# Fitting a minibinder to the sheet of chorismate mutase

A β-sheet poses a double chemical problem: its edge offers backbone groups that need precisely aligned hydrogen-bond partners, while its face can mix greasy side chains with polar ones. Here an 82-residue minibinder meets such a site on chorismate mutase from Kineosporia.

The target sequence, possibly one domain of the enzyme: MVVRAVRGATQVDVDEREHVLERTRELVSEVMEANKLDQDSIISIFFTATQDVASVAPALAARQLGLNEPALICVQEMHVEGAMPMLVRLVAHIETDLARDEIQNRYLRGTDKLRVGVPPIPGVLPGD

The starting binder: SGRLRLFRADAADFLREAMEEEAEYSDSDTITINAGIDSGPSLDDKRAMARVFREVFEELVEELRRRGVSKGFRLPIALARI

Folding the sequences together gives this model.
């Protein structure tokens, strides 16, 4: 087994506690299912949230899914003009037998644009 | 312990990427990384993780200073309530 990083992102529609938690649980569940993870496989999850997502720490969603063993860290993303708003990202470090090319990153709710190499245009959100 | 050692390596990977990106692209003279730790069943576990995260952060600040980065870095850490 080796340690590998798995990435994901989602957007929320509104900065409301239960909505943020629901969308974050969706993201964590999707990452776990796609990579066949249980909590014993997860070393850490680092969440980031844009400054417009402040109602709740996204890491609480992982606890609601029963993740008590992994290290859970939330970090506030710096404001960048023109960057995608209302964003929750994660990086999970996992112990796995999966090869690097078998890792399944998950970009939900229009965040797949974060994988495109097109430079952001100031004042215009990526993919809009 | 072994789990905390693995966390330290993961923290270094995460913080290096975040701090180098902020050092290059932020307009601010001081970069603040607001972090919350919400893991482990006890406050002592959360405090141990916070110490590791801060140690890694401080090592990276020193590394960036040696590389000529003049920006300041701050890491306020909040521990989730028990």

All structures and outcomes here are computed predictions, not measurements. Each candidate makes one or two swaps in the incumbent, the best binder so far, and is compared with it.

## Helix 1 and the sheet edge

The first candidate, F7V, is strongly disfavored by the calculation. In helix 1, the binder's F7 rests against target F46, A71 and I73; with valine, the binder has no reliable placement at all. Valine is also hydrophobic, but probably too short to span this patch.

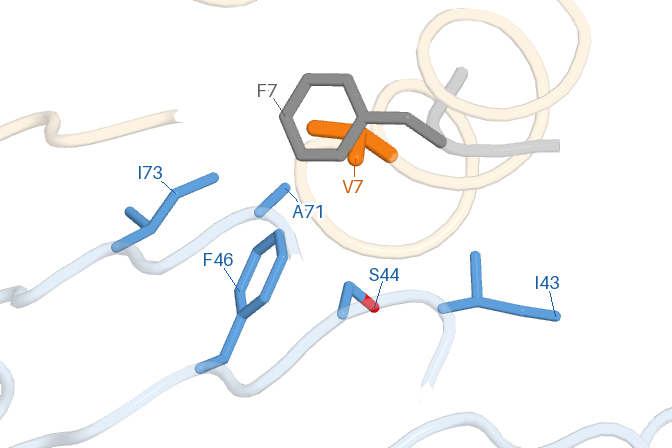
F7V near target F46, A71 and I73, with the old side chain gray, the new one orange and target residues blue. In every panel, a dashed line is a polar contact in that particular model; the text follows the consensus of the predictions, so the two can differ.

Together, G36Y and S39G are predicted to destabilize the complex severely. In the incumbent, G36 of strand 2 pairs its backbone with target C74, and the loop residue S39 lies against target A71. The candidate cannot be positioned with confidence, so contacts cannot say whether added bulk or a looser loop is responsible.

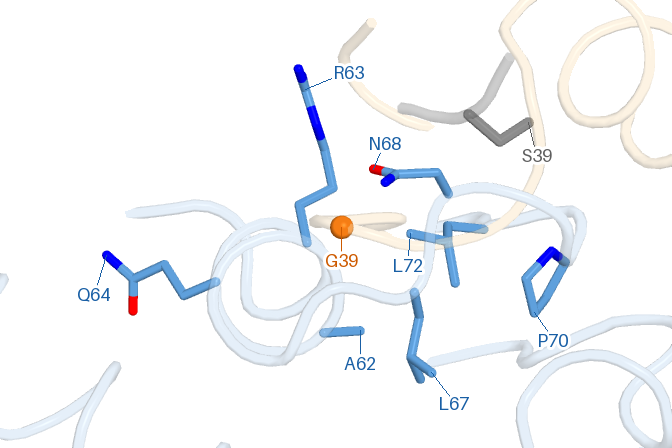
S39G near target R63, P70 and L72, with the candidate laid onto the incumbent's pose.

Combining D10T with E22A is strongly favored, and this candidate becomes the incumbent. Threonine keeps aspartate's hydrogen bond to target S44 and its contacts with F46 and H93, while also reaching I43. Alanine only grazes target M78, where glutamate packed. Removing negative charge beside hydrophobic residues may lower the cost of shedding water, though neither swap is tested alone.

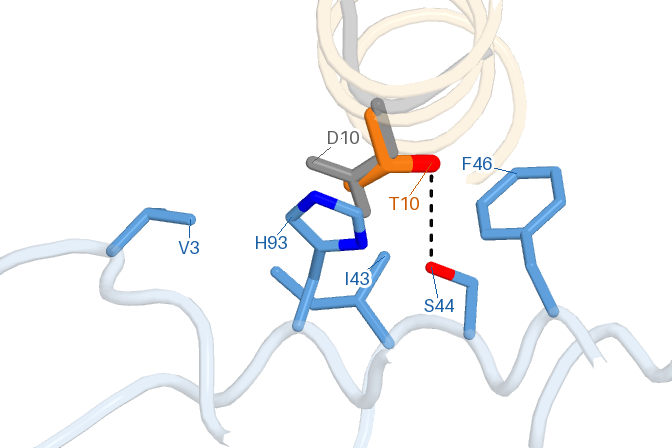
D10T beside target I43, S44, F46 and H93.

G36L is predicted to stabilize the complex and is carried forward. The backbone bond to target C74 persists; elsewhere, binder D38 settles against target L72 and binder T10 loses contact with target F46. Leucine adds no steady packing of its own, so it may help by holding the strand in shape better than flexible glycine.

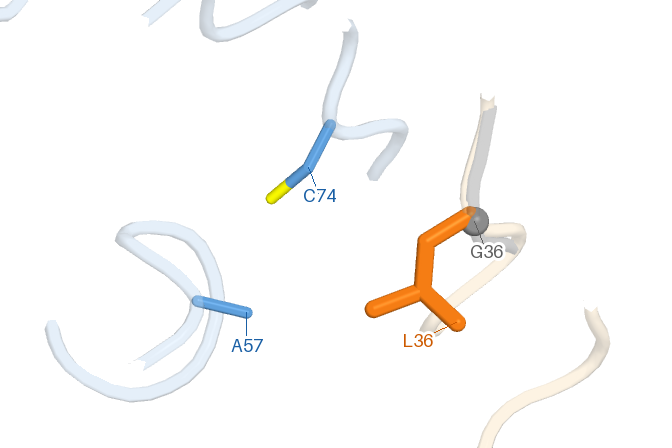
G36L beside target A57 and C74.

The calculation also assesses A18Y with M49H and favors the pair, so both join the incumbent. Where alanine had no lasting contact, tyrosine lies on target V75 and hydrogen-bonds to the backbone of Q76 and M78. In helix 2, histidine gives up most of methionine's contact with target A71. Binder R3 gains a bond to the target's I42 backbone, while binder D38 and S39 lose some packing. Tyrosine's ring and hydroxyl offer a plausible explanation, but their effect is not isolated.

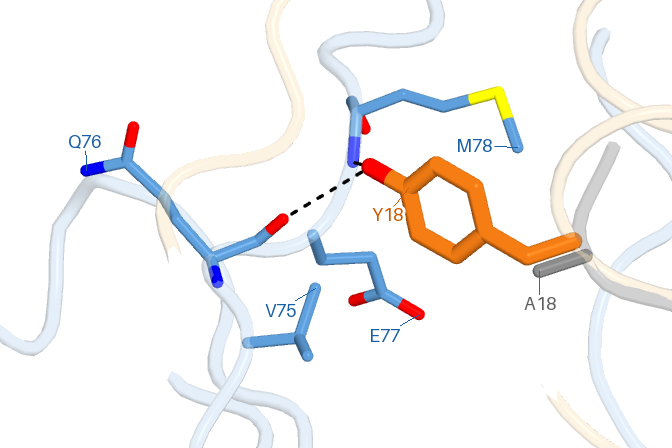
A18Y beside target V75, Q76, E77 and M78.

## The hydrophobic face

L36M with F53M leaves predicted stability about the same. Binder M36 keeps the backbone pairing and adds packing against target A57 and C74. Binder residue 53 shifts from target F46 to I73, which binder I37 no longer contacts. Gains and losses may cancel, and the incumbent stays.

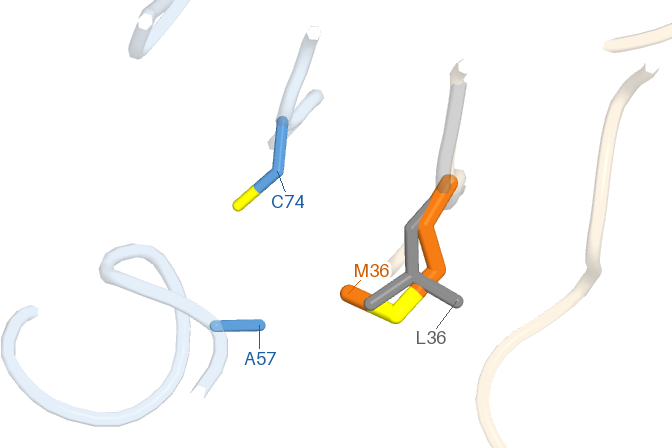
L36M beside target A57 and C74.

Pairing F14V with F53W is heavily disfavored. The binder's F14 spans target F46, T48 and V75, whereas valine reaches only F46. Tryptophan keeps target F46 and adds I73. The likely cost is the space vacated by the F14 ring, although tryptophan's bulk could contribute.

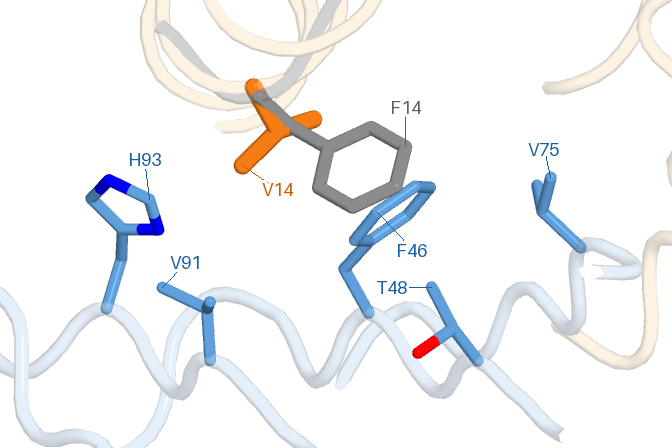
F14V beside target F46, T48 and V75.

## The polar contacts of helix 1

With D13N and E21D, the calculation shows no real preference, and neither is kept. Asparagine preserves aspartate's hydrogen bond to target H93, suggesting that this bond needs no charge. Binder residue 21 only brushes target M78 in either form.

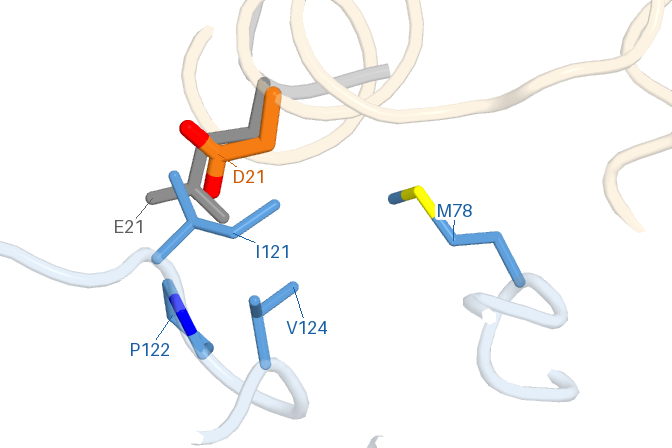
E21D near target M78, I121 and P122.

E17D plus I33Y is predicted to destabilize the complex. The shorter acid still forms a salt bridge with target R7, and tyrosine in strand 1 presses on target V75, which isoleucine scarcely reached. Binder A11 and Y18 gain contacts too. These changes do not explain the result: a busier interface need not be a more favorable one.

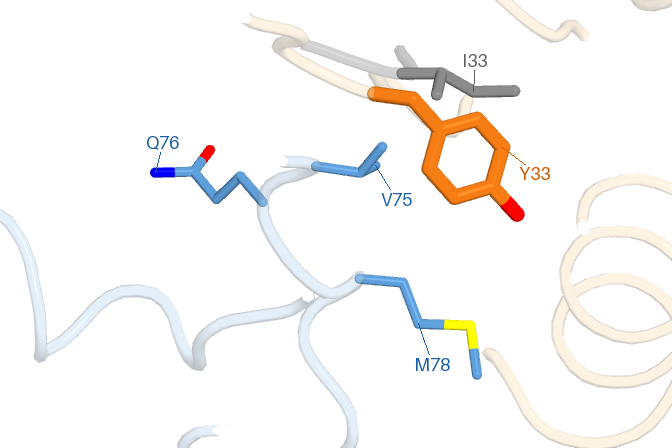
I33Y beside target V75, Q76 and M78.

The candidate carrying T10E and E21K is disfavored. Glutamate keeps the bond to target S44 but loses I43, and lysine remains at the fringe of target M78. Binder D13 also loses its bond to target H93, and binder F53 leaves target F46, although the binder's G40 backbone gains a bond to target R63. As with the starting aspartate, an acid at position 10 may suit these partly greasy surroundings poorly.

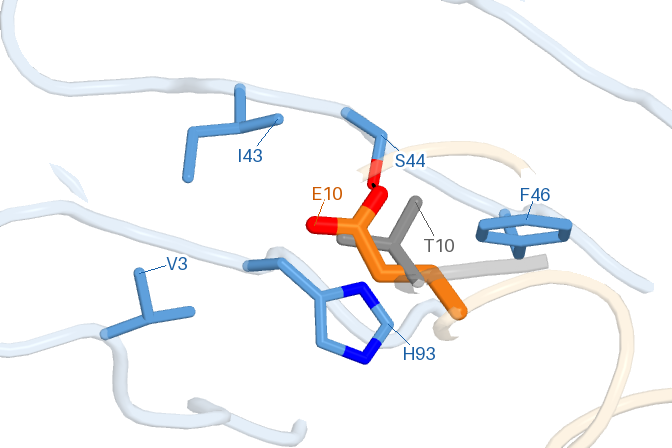
T10E beside target I43, S44, F46 and H93.

## Strand 2 and the neighboring core

E21A with L36V is essentially neutral in the calculation, so the incumbent stands. Alanine, like glutamate, hardly meets target M78, and valine maintains the backbone bond to target C74. Position 36 apparently accepts several medium-sized hydrophobic side chains.

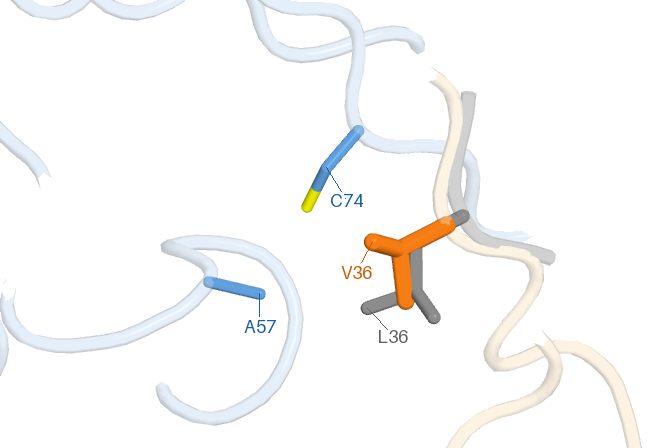
L36V beside target A57 and C74.

For F14M with S26V, the prediction is a large destabilization. Methionine retains target F46 but trades T48 and V75 for H93. Valine, in a binder loop, makes firmer contact with target M78 than serine did, while binder T10 loses target I43. Both candidates that replace F14 fare badly, which points to a need for its flat ring, though each carries a second swap.

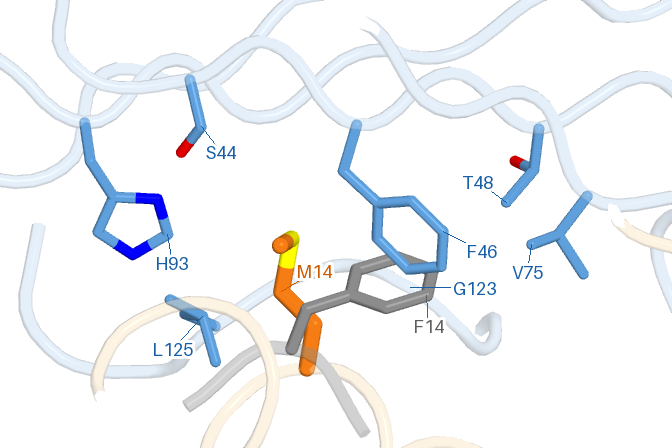
F14M among target F46, T48, V75 and H93.

A35F on its own is strongly disfavored. Alanine in strand 2 sits lightly by target C74 and V75; phenylalanine packs against I73 and V75, but binder S39 loses its hydrogen bond to the target's L72 backbone. The ring may crowd the paired strands and disturb the adjoining loop.

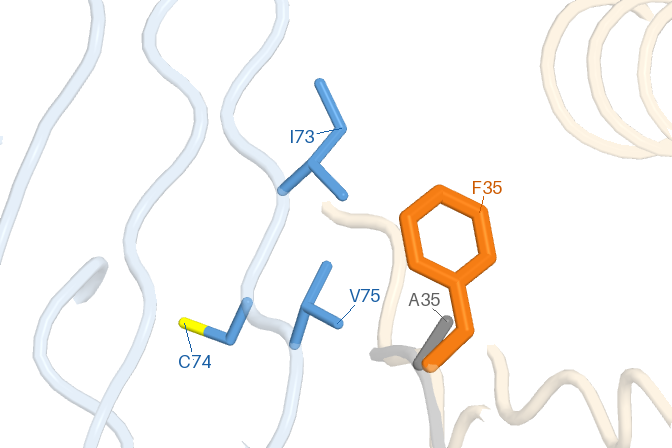
A35F beside target I73, C74 and V75.

When A35F is combined with L36I, the complex is again predicted to be much less stable. The ring meets target I73 and V75 as before, and isoleucine keeps leucine's backbone bond to target C74. Since A35F alone causes a large setback, it probably accounts for this one.

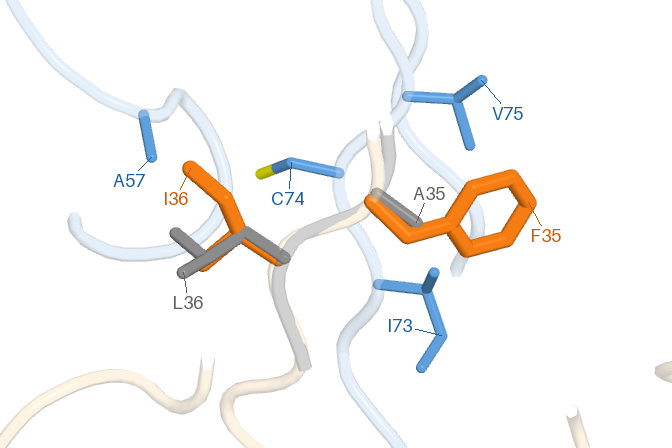
L36I and A35F near target A57, I73, C74 and V75.

## Along the helices to the rim

R3Y with A11W is sharply disfavored by the calculation. Tyrosine forfeits arginine's hydrogen bond to the target's I42 backbone and only skims I43 and E69. Tryptophan leans on target F46, which alanine hardly reached, and binder F7 loses its own contact there. The new ring may displace an established one, but either swap could be costly.

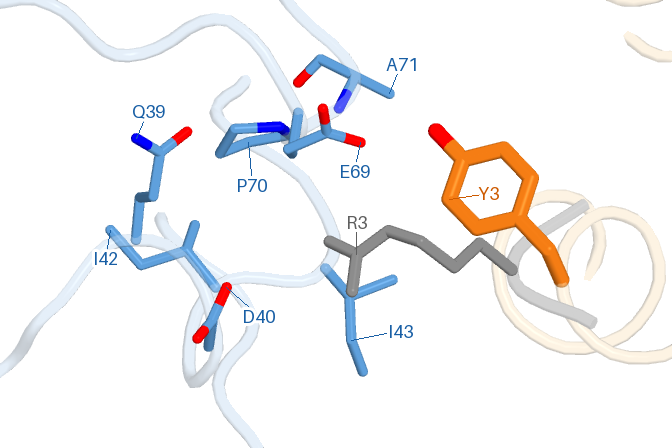
R3Y near target I42, I43 and E69.

E21W and H49W together make little difference to predicted stability and are not kept. Binder W21 goes well beyond glutamate's glancing contact, covering target M78, V80, P120, I121 and P122 and bonding to the P120 backbone. Binder W49 sits more firmly on target A71 than histidine did. The contacts leave unexplained why this extra packing brings no advantage.

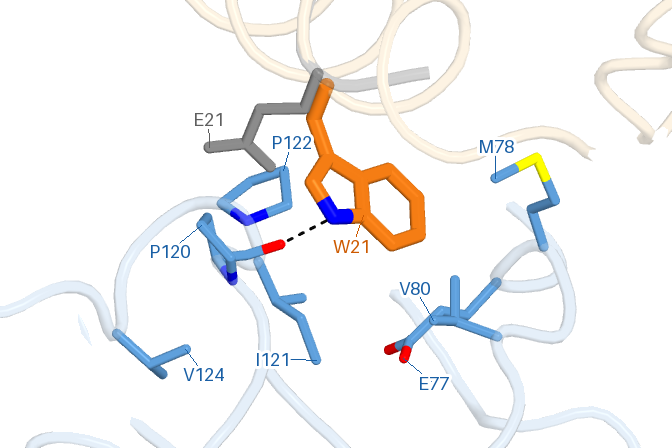
E21W near target M78, V80, P120, I121 and P122.

## The whole interface

The best design carries D10T, A18Y, E22A, G36L and M49H. The calculation strongly favors it over the start and models its interface with confidence.

Its sequence: SGRLRLFRATAADFLREYMEEAAEYSDSDTITINALIDSGPSLDDKRAHARVFREVFEELVEELRRRGVSKGFRLPIALARI

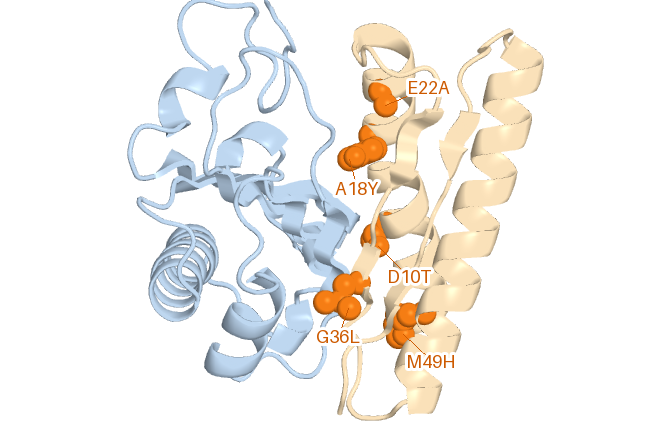
The final complex, with the target pale blue, the binder pale orange and side chains that differ from the start as orange spheres.

The predictions favor a binder that covers the target's hydrophobic face around F46, I73 and V75 with phenylalanines at positions 7 and 14, supported by binder I37 and F53. Beside this core, they favor side chains that both pack and hydrogen-bond: a small, neutral threonine at 10 and a tyrosine at 18. Along the sheet edge, binder residues 34, 36 and 38 pair their backbones with target Q76, C74 and L72, and a medium-sized hydrophobic residue suits position 36. Binder E17 and D38 supply salt bridges to target R7 and R63, while binder R3 reaches the target's backbone.

The predictions argue against giving up the rings at 7 and 14, placing an acid at 10, or putting a large ring at 35 and perhaps at 11. Position 21 appears tolerant, but extra bulk at that rim brings no predicted gain.